# A minibinder against acylphosphatase

The starting design was a 91-residue helical minibinder that laid helix 2 across acylphosphatase's Gly18–Gly20 loop and its helical residues Arg22, Tyr23, Trp24 and Arg27. Binder helix 4 added contacts with the target's Val15, Val19 and Trp24. All structures and outcomes here were computed, and none has been tested experimentally.

Target: MTDETLRLTARITGVVQGVGFRYWTARKADELLLKGTVRNSADGSVELVAEGSAADVDSIVKWLHSSRAPGRVENVDFQVSDATGEFDDFRIID

Starting design: MKGLTVEEAVRRVDRIFRRIRELAKEGTEAAKKRQAELFDDAVNYAFFLMENSAEAFSDFLRKAKELIEEVQNPGLLEDYRRFKAVAKAKQ

Structure prediction before any mutation:
């Protein structure tokens, strides 16, 4: 299928809460037309689920490692799988 | 932030800051942790304001500084400083 959609699931650690990380991740996801969610976890990490093209998934992963991501990303632990199609938009959730 | 207006974002920030002030009266570590969680929510609204209304963002900065000085929570001061550094980099 030339139109396959991928699912990114990522756990981001570092100085990533208190710095607008959820907001700017959502803005980047909207720019890339990704669908999914971003949320804070109680352990101080941020969890991201994003569905879209392979190129757009690759782009947000690169952005997470870039100096343009707010705060200080120390590690991105991620997996890629086939998309579920469950999301209609990208939302910040708690 | 879909469907969110500047006016509604400002109202949410005001409600958050009011709750932080209430928690500051308790003095417990649990209350301080909750203050930090609430401030993080406010920071996300602040970046929405920064992109949608320079006036509302300027008001946020003034209100946040007043809050930080009032509640005397060193963790919030640190969070505020980090937020400002990010805001400068995004401008």
């Amino acid at each position: 299928m030339t139109d396959e959609t991928l699912r990114l699931t990522a756990r981001i650690t570092g100085v990533v809460q208190g710095v607008g990380f959820r907001y700017w991740t959502a803005r980047k996801a909207d720019e890339l037309l990704l669908k999914g969610t971003v949320r804070n976890s109680a352990d101080g990490s941020v969890e991201l689920v994003a569905e879209g093209s392979a190129a757009d998934v690759d782009s947000i992963v690169k952005w997470l490692h870039s100096s343009r991501a707010p705060g200080r990303v120390e590690n991105v632990d991620f997996q890629v799988s086939d998309a579920t199609g469950e999301f209609d938009d990208f939302r910040i959730i708690d | 932030m879909k469907g969110l207006t500047v006016e509604e974002a400002v109202r949410r920030v005001d409600r958050i800051f009011r709750r932080i002030r209430e928690l500051a009266k308790e003095g417990t570590e649990a209350a301080k942790k909750r203050q930090a969680e609430l401030f993080d929510d406010a920071v996300n609204y602040a970046f929405f304001l920064m992109e949608n209304s320079a006036e509302a963002f300027s008001d946020f900065l003034r209100k946040a500084k007043e809050l930080i000085e009032e509640v005397q929570n060193p963790g919030l001061l640190e969070d505020y400083r980090r937020f400002k550094a990010v805001a400068k980099a995004k401008q």

Each trial mutated the reference, meaning the best binder so far, and was compared with it.

## Trial 1

F47H/L61K replaced Phe47, which rested against the target's Gly20, Tyr23 and Trp24, and Leu61, which had no lasting target contact. The variant came out behind in the prediction. His47 kept those neighbours and added hydrogen bonds to the target's Trp24 and Val19 backbone. Burying a polar ring may have cost more than it returned, though Lys61 could also be responsible.

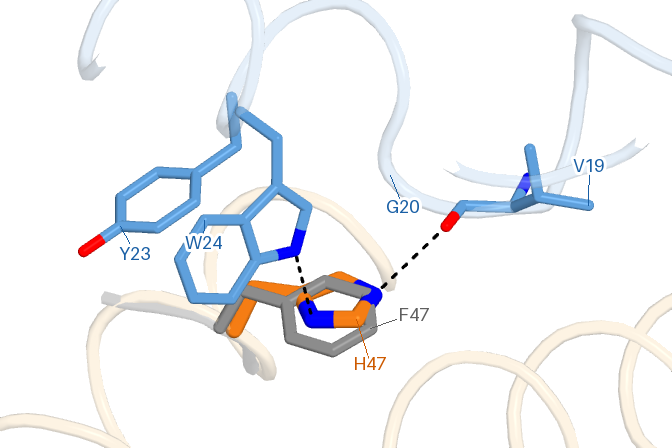
F47H beside Val19, Gly20, Tyr23 and Trp24, with the old side chain gray, the new one orange and target residues blue. These views use one predicted model apiece and draw its polar contacts as dashes; a bond that most other predictions lack is treated as absent in the text.

## Trial 2

D40E/E51V changed two acids on helix 2. Asp40 had bonded to the target's Gly18 backbone, Asn40 and Arg22, and Glu51 to its Tyr23 and Arg27. The modelled interface deteriorated sharply, leaving no reliable binding pose. Disturbing two polar anchors together was probably too much.

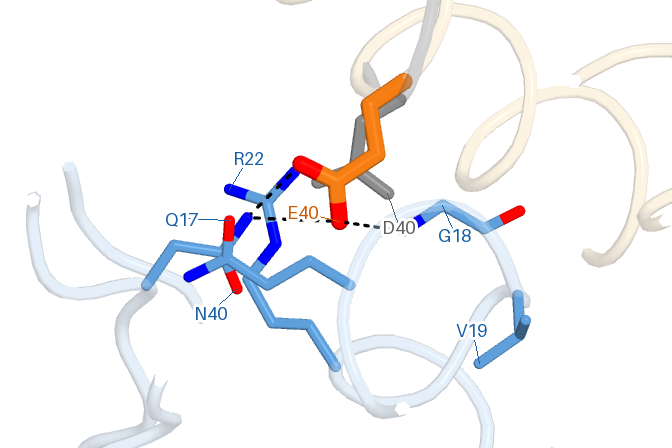
D40E near the target's Gly18, Arg22 and Asn40.

## Trial 3

D40N/F48D neutralised Asp40, a partner of target Arg22, and put an acid where Phe48 had leaned on target Tyr23. This was predicted to be very harmful. The binder could not be placed with confidence, plausibly because it lost both a salt bridge and aromatic packing.

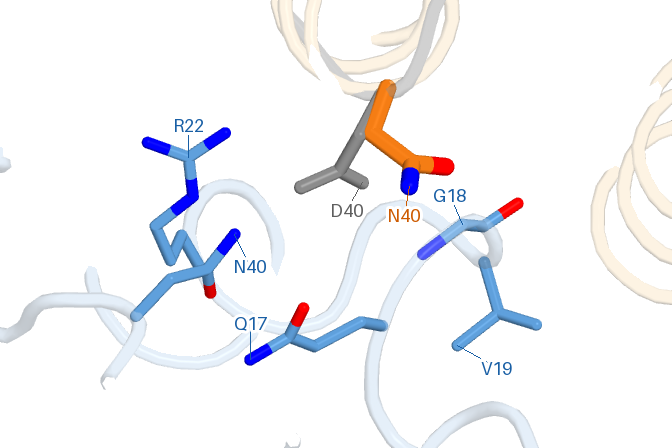
D40N, laid onto the reference pose, near the target's Gly18, Arg22 and Asn40.

## Trial 4

D40E/F48Y lengthened the acid beside the target's Gly18 and Arg22 and added a hydroxyl to the ring touching its Tyr23. The pair fell far behind in the prediction, with no dependable pose. Position 40 may have little room for extra length, but it was never mutated alone.

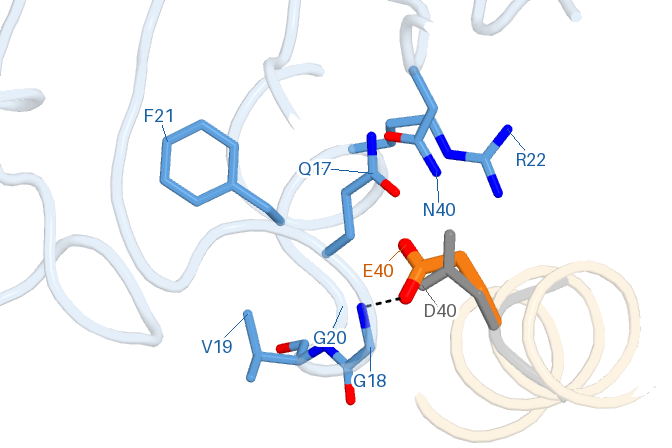
D40E with the target's Gln17–Arg22 stretch and Asn40.

## Trial 5

F47Y/D79S altered the ring lying on the target's Gly20, Tyr23 and Trp24, along with Asp79, which grazed its Gly18. The modelled interface deteriorated severely, and the binder's placement became uncertain. The site around Phe47 may be too tight for a hydroxyl, although Ser79 cannot be excluded as a cause.

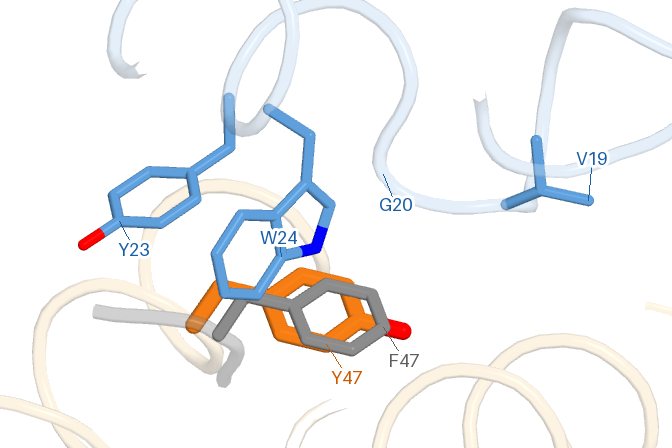
F47Y among the target's Val19, Gly20, Tyr23 and Trp24.

## Trial 6

M1V shortened the binder's first residue, which lay against target Tyr23. The mutation was predicted to be harmful. Val1 still touched Tyr23, so the contacts did not explain the result.

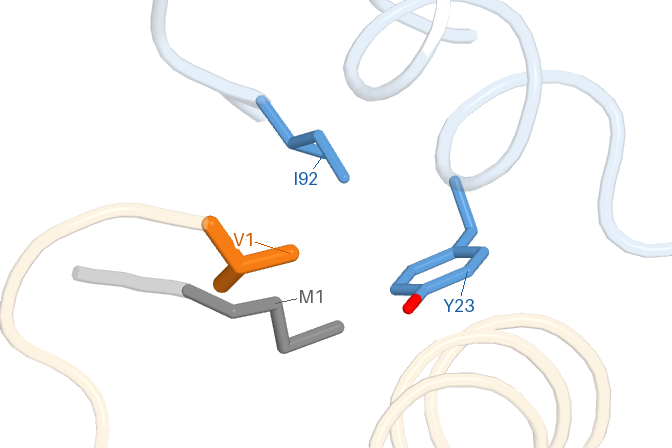
M1V near the target's Tyr23 and Ile92.

## Trial 7

F47N/E51N put small amides at two positions covering the target's Tyr23 and Trp24, one of which also paired with its Arg27. In the prediction the variant came out far behind. No convincing pose emerged, probably because asparagine offered neither the nonpolar surface nor the charge.

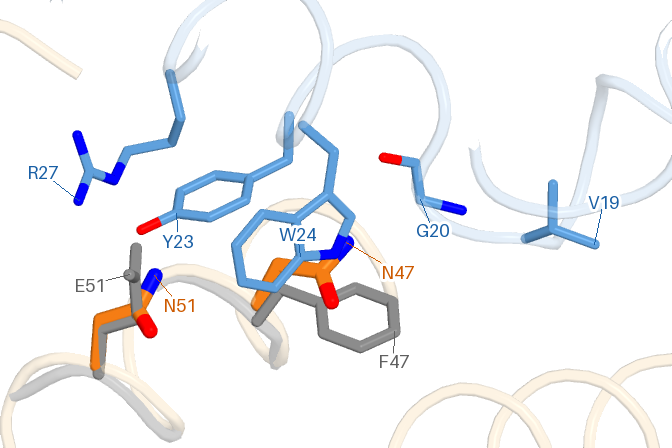
F47N/E51N, laid onto the reference pose, by the target's Tyr23, Trp24 and Arg27.

## Trial 8

F47K changed only the ring seated on the target's Gly20, Tyr23 and Trp24. It was predicted to be very harmful and gave no trustworthy pose. This single mutation suggested that the patch needs a hydrophobic partner and accommodates a flexible, charged chain poorly.

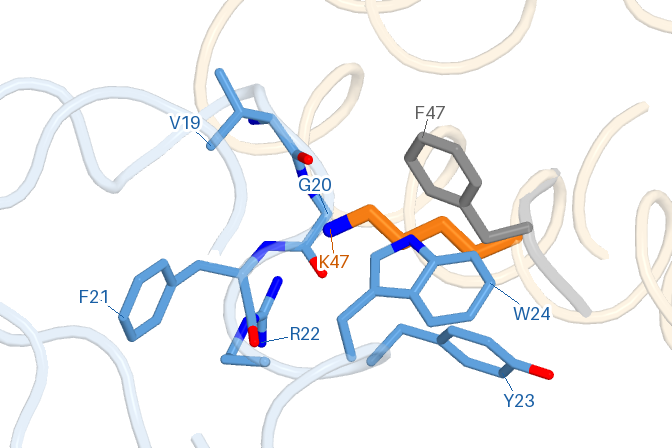
F47K, laid onto the reference pose, against the target's Val19–Trp24 stretch.

## Trial 9

D79R/A89K added two positive side chains to helix 4, where Asp79 had brushed target Gly18 and Ala89 had no persistent contact. The modelled interface improved, and this became the reference. Arg79 only skimmed the target's Gln17 and Gly18, and Lys89 made no steady contact. However, the binder's Arg82 and Phe83 gained hydrogen bonds to that loop's backbone, while Asp40 traded its salt bridge with target Arg22 for a backbone hydrogen bond. The benefit may have been indirect, through better seating of helix 4.

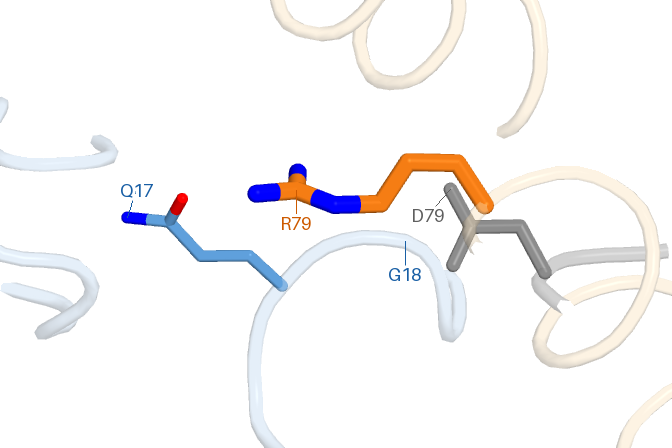
D79R beside the target's Gln17 and Gly18.

## Trial 10

V43L/N44W enlarged Val43, which lightly touched the target's Gly18–Gly20 loop, and Asn44, which sat on its Arg22 and Tyr23 and bonded to the Tyr23 backbone. The variant dropped far behind in the prediction, without a reliable pose. The added bulk probably kept helix 2 from lying close to the target.

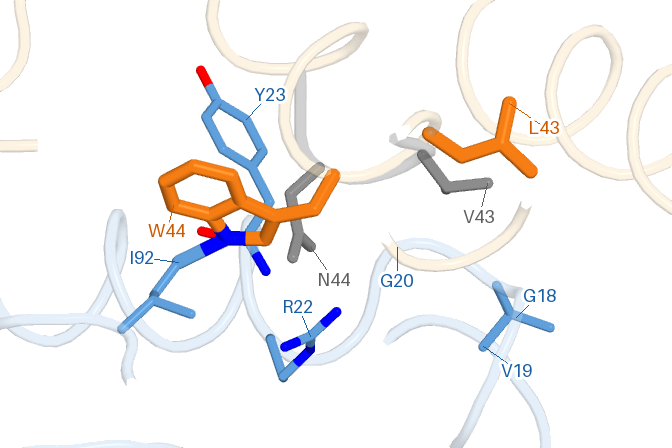
V43L/N44W facing the target's Gly18–Gly20 loop, Arg22 and Tyr23.

## Trial 11

N44D turned that same amide, against the target's Arg22 and Tyr23, into an acid of similar size. The mutation was predicted to be helpful and was carried forward. Asp44 preserved the packing and backbone hydrogen bond while adding a salt bridge to Arg22. Complementary charge without extra bulk was the likely reason.

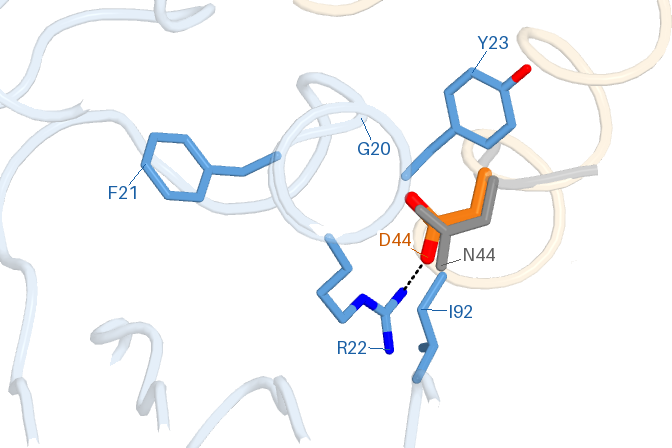
N44D next to the target's Arg22 and Tyr23.

## Trial 12

K33R/D44N changed Lys33, in faint contact with target Ala42, and reverted Asp44, the new partner of target Arg22. The modelled interface deteriorated greatly. Asn44 lacked the salt bridge, Arg33 found no lasting contact, and Asp40 stopped packing against target Gly18. This fitted a role for the charge at 44, though Arg33 may have contributed.

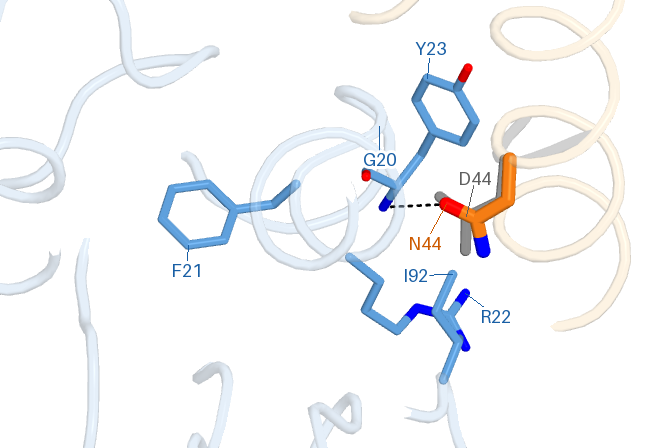
D44N next to the target's Arg22 and Tyr23.

## Trial 13

D41E/E51V altered Asp41, paired with target Arg22, and Glu51, which engaged the target's Tyr23, Trp24 and Arg27. The prediction put this variant behind. Glu41 lost its salt bridge yet stayed near the like-charged target Asp94, and Val51 touched Tyr23 and Arg27 without polar bonds. Either lost charge pair could have mattered.

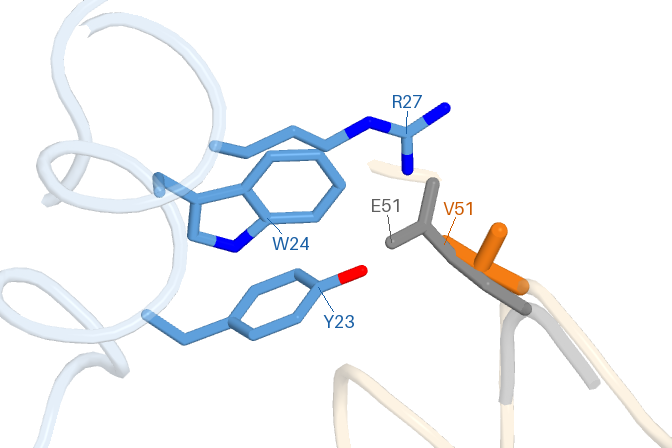
E51V by the target's Tyr23, Trp24 and Arg27.

## Trial 14

F48G/F83L removed the ring resting on target Tyr23 and shrank Phe83, whose side chain grazed target Gly18. Together they were predicted to be harmful. Gly48 hardly reached Tyr23, Leu83 remained marginal, and Arg82 lost its bond to target Gln17, although Lys2 gained one to target Phe90. Lost packing and glycine's low helix propensity were plausible causes.

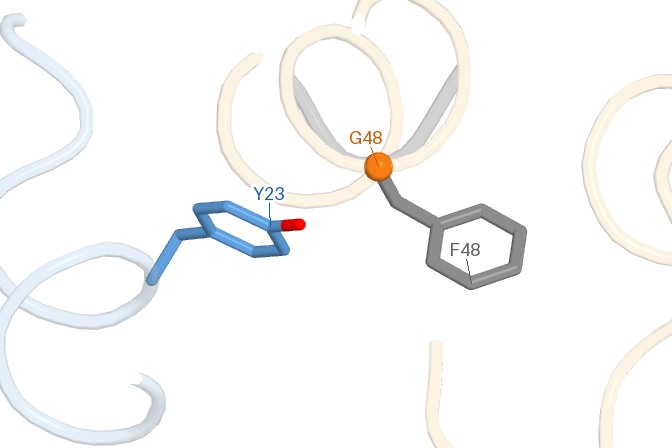
F48G opposite the target's Tyr23.

## Trial 15

E51Q/V86L neutralised the partner of target Arg27 and enlarged Val86, which touched the target's Val19 and Pro70. The modelled interface deteriorated. Gln51 held Arg27 with only a hydrogen bond and no longer bonded to target Tyr23, Leu86 kept only Val19, and several contacts shifted elsewhere. The missing charge was one likely factor.

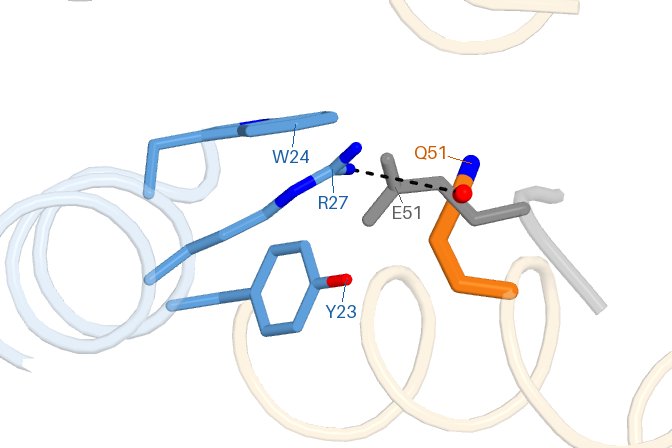
E51Q by the target's Tyr23, Trp24 and Arg27.

## Trial 16

R79Y/K90L replaced Arg79, at the fringe of the target's Gln17 and Gly18, and Lys90, which lay on its Trp24 and bonded to its Arg68 backbone. The variant came out ahead in the prediction and became the reference. Tyr79 packed against both loop residues and hydrogen-bonded to Gln17, while Leu90 kept the Trp24 contact without the backbone bond. Fuller coverage of the loop, a nonpolar neighbour for Trp24, or both may have helped.

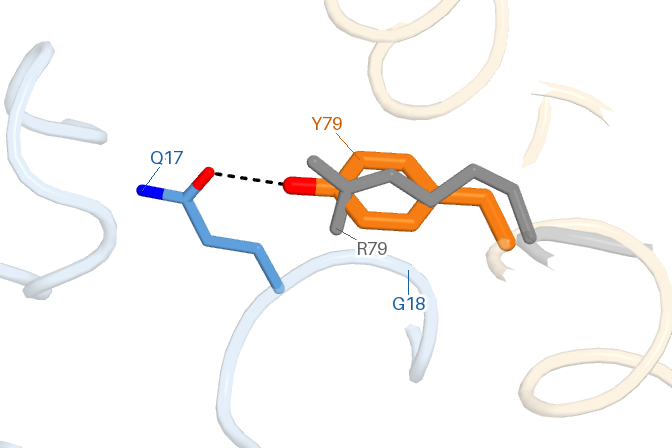
R79Y beside the target's Gln17 and Gly18.

## Trial 17

K2N/R82N changed Lys2, which brushed target Asp30, and Arg82, which lay across the target's Val15 and Val19 and bonded to its Gln17 backbone. The pair was predicted to be harmful. Asn2 had no lasting contact and Asn82 scarcely reached the target. Asparagine was probably too short at 82, and new contacts elsewhere apparently did not compensate.

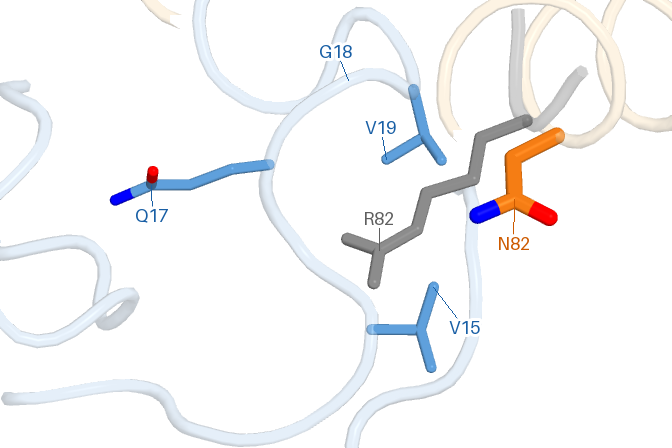
R82N near the target's Val15, Gln17, Gly18 and Val19.

## The final design and what the target wants

The best design came from trial 16 and carried N44D/D79Y/A89K/K90L. It finished far ahead of the start in the prediction, with a confidently modelled interface.

Final design: MKGLTVEEAVRRVDRIFRRIRELAKEGTEAAKKRQAELFDDAVDYAFFLMENSAEAFSDFLRKAKELIEEVQNPGLLEYYRRFKAVAKKLQ

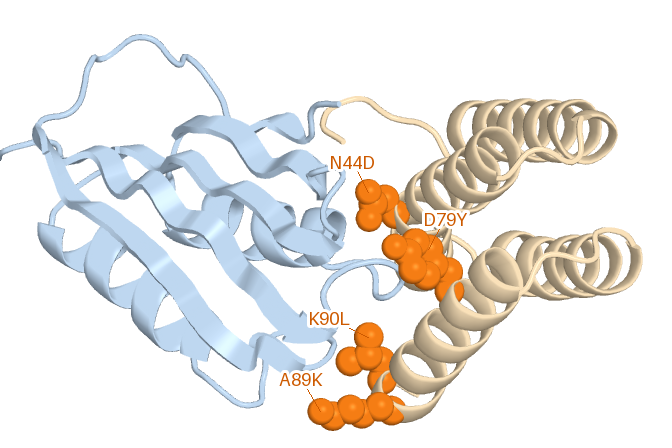
The final complex, with the target pale blue, the binder pale orange and side chains that differ from the start as orange spheres.

The predictions favor a hydrophobic centre, with binder Phe47 on the target's Gly20, Tyr23 and Trp24, supported by the binder's Met1, Phe48, Met50 and Leu90. Around it they favor acids: short aspartates at 40, 41 and 44 near target Arg22, and glutamate at 51 for target Arg27. On helix 4, they favor tyrosine at 79, a long arginine at 82 and a compact valine at 86 against the target's Val15–Val19 stretch. Only positions 1, 44 and 47 were tested singly, so the other preferences are less certain. The predictions argue against polar or charged groups at 47, extra bulk at 40, 43 and 44, removing the ring at 48, and neutralising the acids that face the target's arginines.